Replacements in a minibinder against a DUF1203 domain-containing protein

The starting design was an 84-residue minibinder modelled against a helix and nearby loops of its target, a DUF1203 domain-containing protein. All structures and binding outcomes here were computed, and none came from an assay.

Target: MSTIRFIAMPTTLARHYQAGGPDANGQTPESQISDGDGVPCRHCLQNVKAGDKYLILSHRPFPAPQPYAETGPIFLHADECERYGETAEMPEMFRESRDYILRGYSCQDRIVYGTGGVIKTDDILDRAEELLKRDDVAYVHMRSARNNCFQCRIELP

Starting binder: QDLEKLTPKEFLELVEKSGKFTFDVKEAADPGKPDFAIKFKDKEGDEWVLISKDGKPALAPKEAASYFDPKNVKQYLKFAKKVL

Predicted structure:
């Protein structure tokens, strides 16, 4: 049976930021020490442990600027970490919130209206699968429900 | 190699000679023009772009290339040096 995949930031992009490459606002990522309180890395999809260094940066998870190419803040390990595997298993750190925003996008990277919503964490797999069955949805973005921070991309295999 | 001193054509030749990328996009680009973008894939299938603005070329992952500002070319080249 075909299953959805949770897709983290590509390693090459993570290494660009970790090397001090400019973010979506043309700025060097900021660096801080984690206190262990809710610092989700977009590359490994795990929280940055207390005492470890992380980056704060502006990220555009789309290939080009255009009206639907939402840009916003994310966290990333400052030191190299391993990319989360492309699996149907939801990363454990996402279970720390009761809900998330899911939103479907077309192959032209535009919002497919009618697909967006705040979805209970326990319903994410089913909702993403339902959205990805639509002919007009090429992928789904998952975002934090309170602060709208991009988390990861969800696709069919 | 001092990537900052390469012309856009020389940079493109270096990328092609590296053997680490394959041509991914058929969109026409002329590296003799001051502004262009040429898309590649690496061995892992991740997309990269050789982008030039105001005659200042850089090679970066596609999302980062979409941010490119020629004022930041030195910062962009730090990672490209590690790959090439």
């Amino acid at each position: 049976m075909s299953t959805i995949r949770f897709i983290a930031m590509p390693t090459t992009l993570a290494r660009h930021y970790q090397a001090g490459g400019p973010d979506a606002n043309g700025q060097t990522p900021e660096s801080q020490i984690s206190d262990g309180d809710g610092v989700p890395c977009r590359h490994c999809l795990q929280n940055v442990k207390a005492g470890d260094k992380y980056l704060i940066l502006s990220h555009r998870p789309f290939p080009a600027p255009q009206p639907y190419a939402e840009t916003g803040p994310i966290f990333l390990h400052a030191d190299e970490c391993e990319r989360y595997g492309e699996t149907a298993e939801m990363p454990e750190m996402f279970r720390e919130s009761r809900d998330y925003i899911l939103r479907g996008y077309s192959c032209q990277d535009r919002i497919v209206y009618g697909t967006g919503g705040v979805i209970k964490t326990d319903d994410i797999l089913d909702r993403a699968e339902e959205l990805l069955k639509r002919d007009d949805v090429a992928y789904v973005h998952m975002r934090s429900a309170r602060n709208n921070c991009f988390q990861c991309r969800i696709e069919l295999p | 190699q001092d990537l900052e001193k390469l012309t856009p054509k020389e940079f493109l030749e270096l990328v092609e000679k590296s053997g680490k990328f394959t041509f991914d996009v058929k969109e026409a680009a002329d590296p003799g023009k001051p502004d262009f973008a040429i898309k590649f894939k690496d061995k892992e299938g991740d997309e990269w772009v050789l982008i030039s603005k105001d005659g200042k070329p850089a090679l970066a992952p596609k999302e980062a290339a979409s941010y490119f500002d020629p004022k930041n070319v030195k910062q962009y080249l730090k990672f490209a040096k590690k790959v090439l």

The binder's Trp48 and Pro61, on strands 2 and 3, met the target helix around Thr12. Binder helix 2 reached from target Leu13 and His16 to the loop carrying Arg60, while helix 3 lay against target Thr12, Arg15, His16 and Pro22. Each step made replacements in the parent, the best binder up to then.

Step 1 combined D46N, E63L and Y67K. Asp46 on strand 2 had grazed target Pro10 and Thr12. On helix 2, Glu63 had touched target Leu13, while Tyr67 lay against target Asp23 and Ala24 and hydrogen-bonded to Tyr17, His59 and the Arg60 backbone. The result was a large predicted loss. The variant could not be placed reliably, leaving the cause open, though lysine might have been repelled by target Arg60.

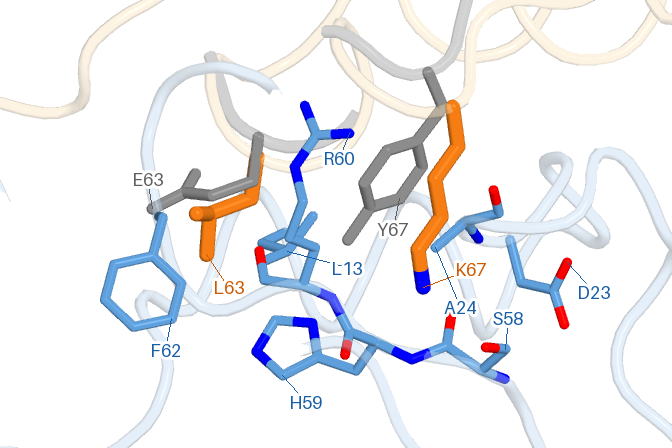
Y67K and E63L laid onto the parent's pose, with old side chains gray, new ones orange, and target residues including Leu13 and Arg60 blue. Each close-up shows one of several predicted models, with close polar atoms joined by dashes; some don't hold up in repeat predictions, and the text doesn't count them.

Step 2 paired D46N, at the edge of target Thr12, with Y67N, again removing the tyrosine beside target Tyr17 and Arg60. This was predicted to be advantageous, and both replacements were kept. Asn46 rested against target Thr12, while Asn67 touched target Asp23 and Ala24 and hydrogen-bonded to Arg60. A compact neutral amide may have suited the space between those oppositely charged residues, although neither replacement was tested alone.

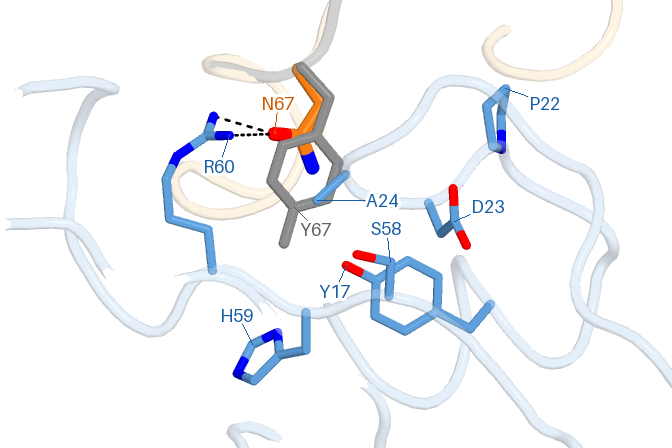
Y67N among target Tyr17, Asp23, Ala24 and Arg60.

Step 3 made P8G in helix 1, where proline had no lasting contact with the target. A large predicted gain followed, and Gly8 joined the parent. Glycine also stayed clear of the target. Elsewhere, binder Lys78 reached target Gly20, while Pro61 left target Leu13 and Asn67 left target Asp23. A freer backbone perhaps let the binder settle differently, but the contacts did not explain the gain.

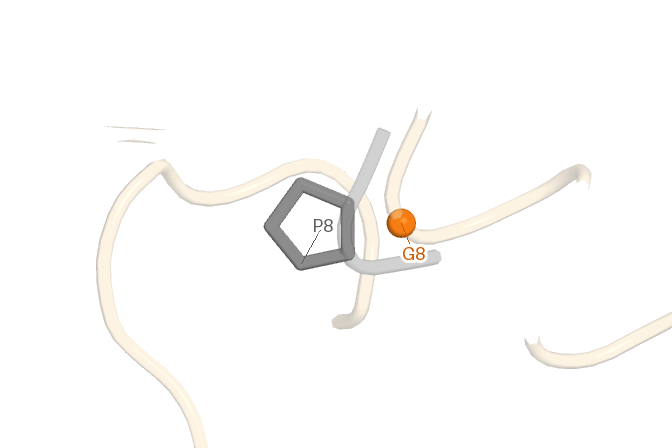
P8G, with no target residue near enough to draw.

Step 4 lengthened an acidic side chain on strand 1 with D42E. Asp42 had only brushed target Thr12. The replacement was predicted to be severely damaging and was dropped. No dependable binding arrangement emerged, so the cost of the extra methylene went unexplained.

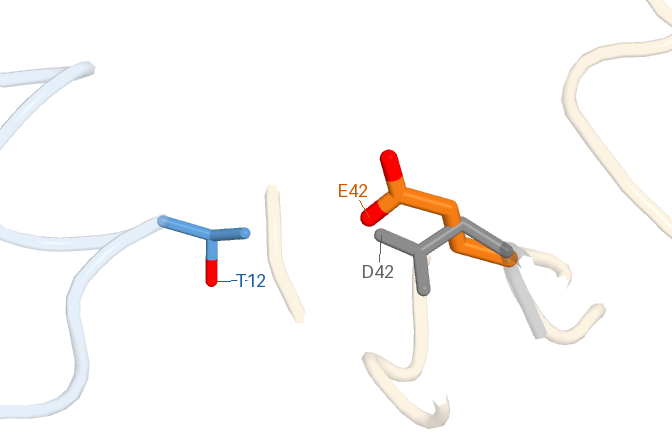
D42E laid onto the parent's pose beside target Thr12.

Step 5 introduced S66D, N72Y and Q75V. Ser66 on helix 2 had hydrogen-bonded to target Arg60. Loop residue Asn72 and helix 3 residue Gln75 had both touched target Pro22, and Asn72 had also bonded to the target's Gly26 backbone. The predicted loss was large, and the parent stayed. The variant's position was uncertain; losing the short amide that reached the target backbone was one possible cause.

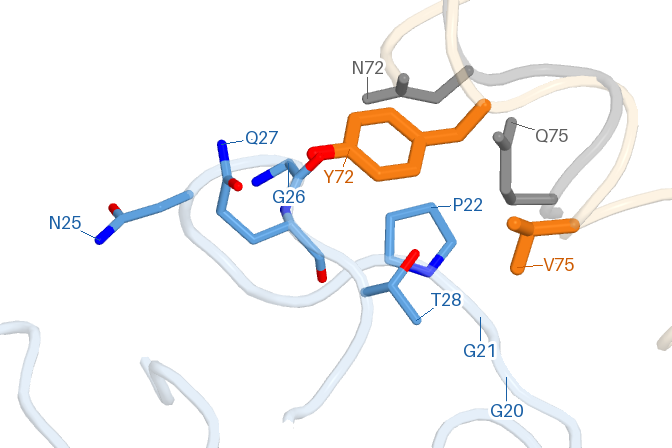
N72Y and Q75V superimposed on the parent's pose near target Pro22, Gly26 and Thr28.

Step 6 changed residues surrounding target His16, with A64R on helix 2 and Y76R and F79Y on helix 3. Tyr76 had also touched target Pro22, and Phe79 target Thr12, Arg15 and Ala19. The set was rejected with a large predicted loss. It gave no trustworthy pose. Long, charged arginines may have fitted poorly around the histidine, but their effect could not be separated from that of F79Y.

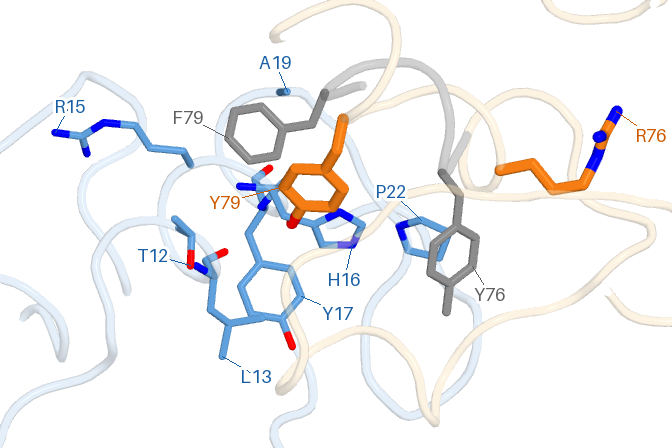
F79Y and Y76R laid onto the parent's pose around target Arg15, His16 and Pro22.

Step 7 tried E63V and Q75M, where the old residues had met target Leu13 and Pro22, respectively. Together they were predicted to be very damaging, and neither was kept. The complex was too uncertain to interpret, though the result suggested that nonpolar target neighbours did not necessarily call for more hydrophobic side chains.

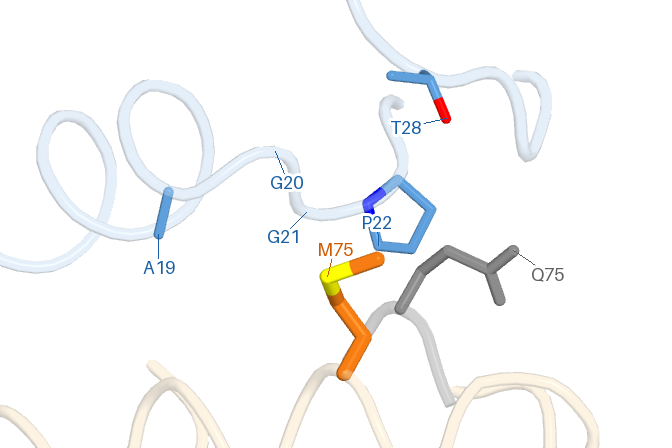
Q75M near target Ala19, Pro22 and Thr28.

Step 8 combined F23K, the reversion N67Y, and Y76S. Phe23 had sat in a loop without persistent target contact, Asn67 had met target Ala24 and Arg60, and Tyr76 had spanned target His16 and Pro22. A large predicted loss left the parent in place. Lys23 made no lasting contact, and Tyr67 regained most of its original ones. Ser76 only skimmed target Pro22; binder Gln75 reached target Gly21, and Asn72 lost its bond to target Gly26. Removing the ring at position 76 was a plausible cause, though not an isolated one.

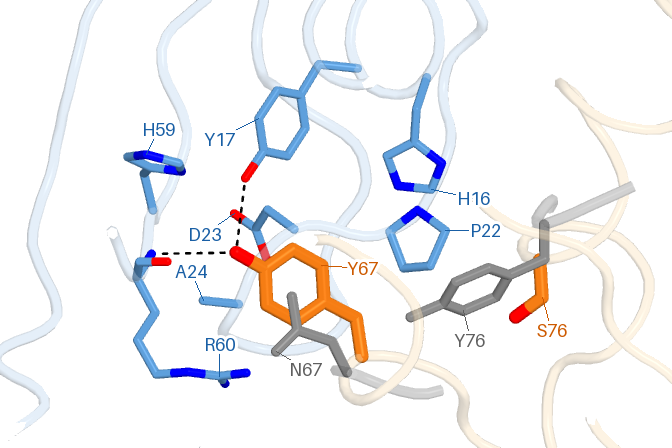
N67Y and Y76S with target His16, Tyr17, Pro22 and Arg60.

Step 9 made F79M alone, replacing the ring that covered target Thr12, Arg15, His16 and Ala19. This brought a predicted loss, so Phe79 remained. Methionine held only target Arg15 and His16, and binder Lys78 lost touch with target Gly20. The flexible chain probably covered this helix face less well than a broad ring.

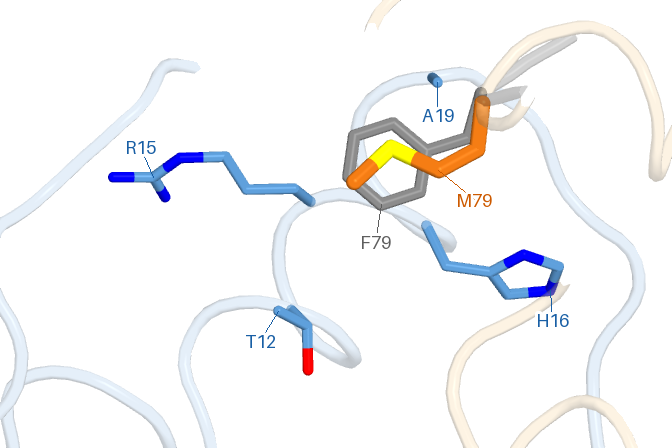
F79M against target Thr12, Arg15, His16 and Ala19.

Step 10 brought in S66Q, K78N and K82Q. Ser66 had bonded to target Arg60; on helix 3, Lys78 had touched target Gly20 and Lys82 had grazed target Ala19. The combination gave a predicted gain and became the parent. Gln66 kept the Arg60 hydrogen bond and added one to the backbone of target Phe62. Asn78 lay against target Ala19 and bonded to its backbone, while Gln82 remained peripheral. Amides pairing with exposed backbone likely helped, although no single replacement could be credited.

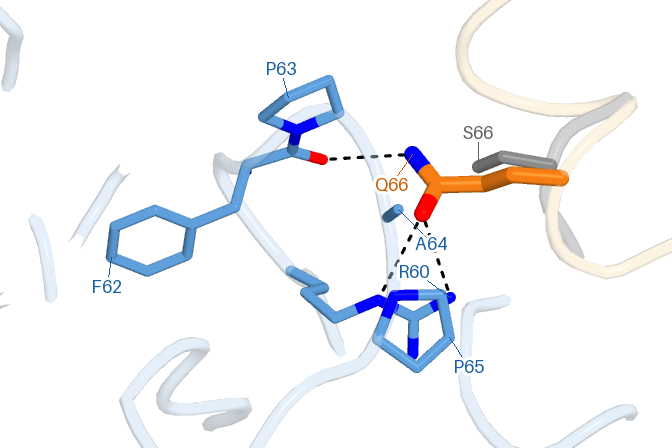
S66Q beside target Arg60, Phe62 and Pro63.

Step 11 used Q75F to put a ring where glutamine had touched target Pro22. It was predicted to be strongly damaging and was discarded. Phe75 spread across target His16 and Ala19 through Pro22, and binder Gln66 and Asn67 gained contacts with target Arg60 and Asp23. However, binder Asn72 and Asn78 lost their bonds to the target backbone, and Pro61 left target His16. The ring seemed to have shifted the binder, adding contact at the expense of fit.

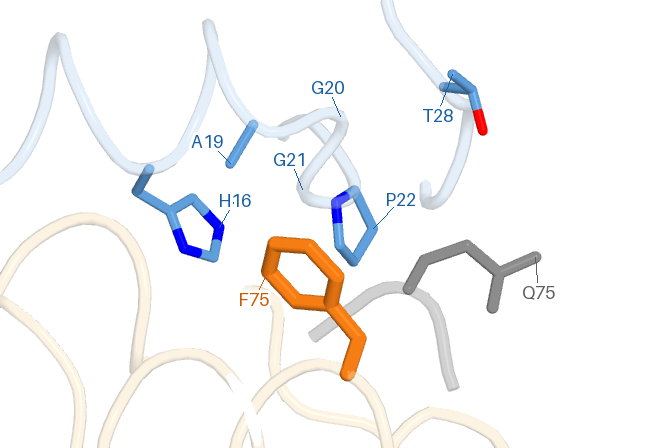
Q75F with target His16, Ala19, Gly20, Gly21 and Pro22.

Step 12 made K74S on helix 3, at a lysine with no sustained target contact. The replacement was predicted to be tolerated, with essentially no change, and the parent kept Lys74. Serine did not engage the target either, which probably accounted for the indifference.

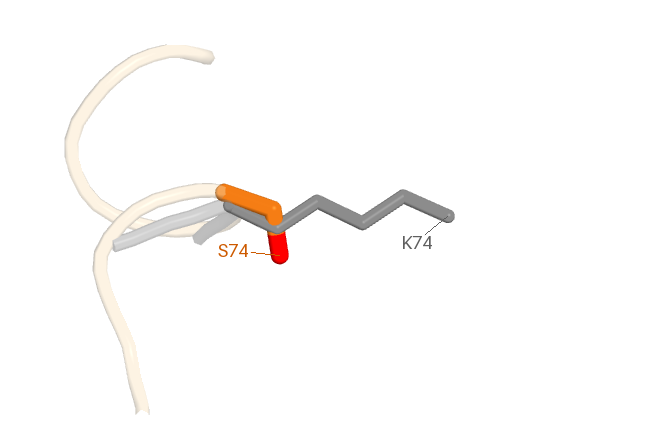
K74S, with no target residue within drawing distance.

Step 13 tested W48F on strand 2, where tryptophan had leaned on target Thr12. The predicted loss was large, and Trp48 was retained. Phenylalanine still met Thr12, while binder Pro61 regained target Leu13 and Gln75 hydrogen-bonded to target Thr28. These contacts did not explain the loss; the larger indole may have supported the binder's own fold.

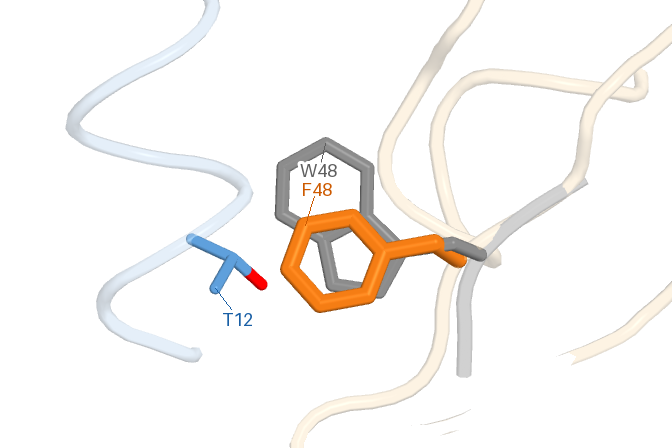
W48F next to target Thr12.

Step 14 shortened helix 3 side chains with Q75N and F79V. Gln75 had rested on target Pro22, and Phe79 on target Thr12, Arg15 and His16. The pair produced a large predicted loss and was set aside. No reliable complex was modelled. A need for the ring at position 79 would fit step 9, but Q75N could also have contributed.

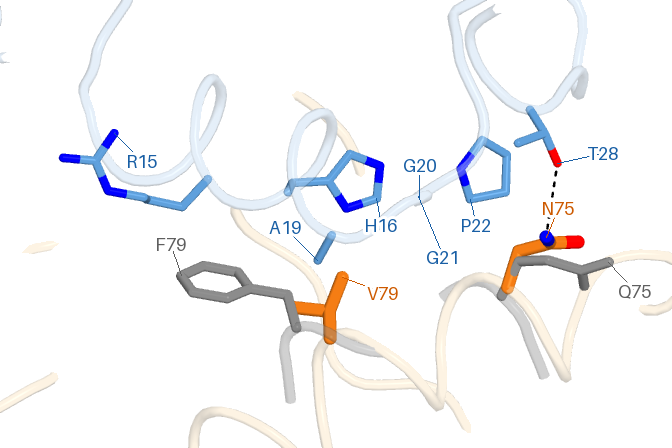
F79V and Q75N near target Arg15, His16 and Pro22.

Step 15 joined Q66R with F79N, replacing the glutamine bonded to target Arg60 and Phe62 and the ring on the target helix. This was predicted to be highly damaging, and the parent stood. The binder's placement was unresolved. Repulsion from target Arg60 and reduced nonpolar cover of the helix were both possible reasons.

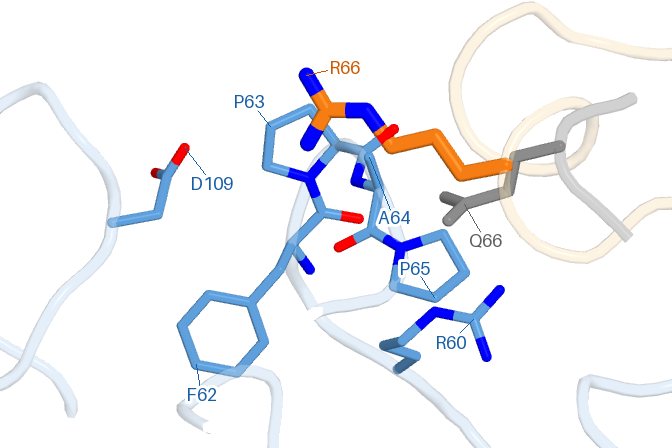
Q66R laid onto the parent's pose near target Arg60, Phe62 and Asp109.

The best design came from step 10 and carried P8G, D46N, S66Q, Y67N, K78N and K82Q. It showed a large predicted gain over the start, with a confidently modelled interface.

Final binder: QDLEKLTGKEFLELVEKSGKFTFDVKEAADPGKPDFAIKFKDKEGNEWVLISKDGKPALAPKEAAQNFDPKNVKQYLNFAKQVL

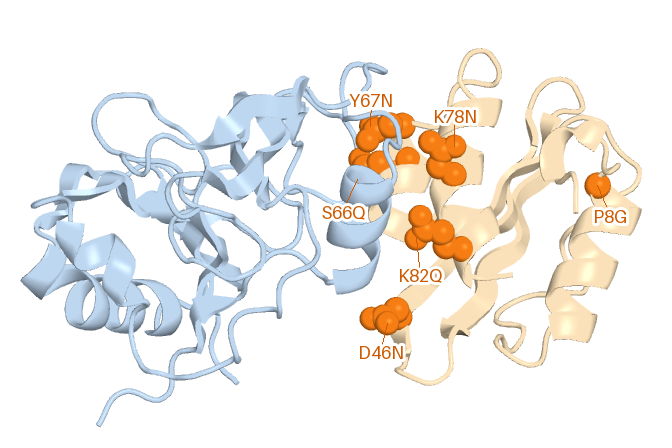
The whole final complex, with the target pale blue, the binder pale orange, and side chains that differ from the start as orange spheres.

Against the target helix, the predictions favored aromatic binder residues: Trp48 on Thr12, Phe79 across Thr12, Arg15 and His16, and Tyr76 between His16 and the loop's Pro22. Single replacements supported Trp48 and Phe79, whereas Tyr76 was changed only in combinations. Binder Asn46, Pro61, Glu63 and Ala64 completed this surface.

Around that patch, the predictions favored neutral amides, largely on evidence from grouped replacements. Binder Gln66 and Asn67 engaged target Arg60, and Gln66, Asn72 and Asn78 bonded to the backbone of target Phe62, Gly26 and Ala19, respectively. Gln75 was preferred on target Pro22, as was Gly8 away from the interface. The predictions argued against smaller side chains at binder positions 48 and 79, a bulky ring at 75 and, less certainly, positive charges facing target His16 or Arg60.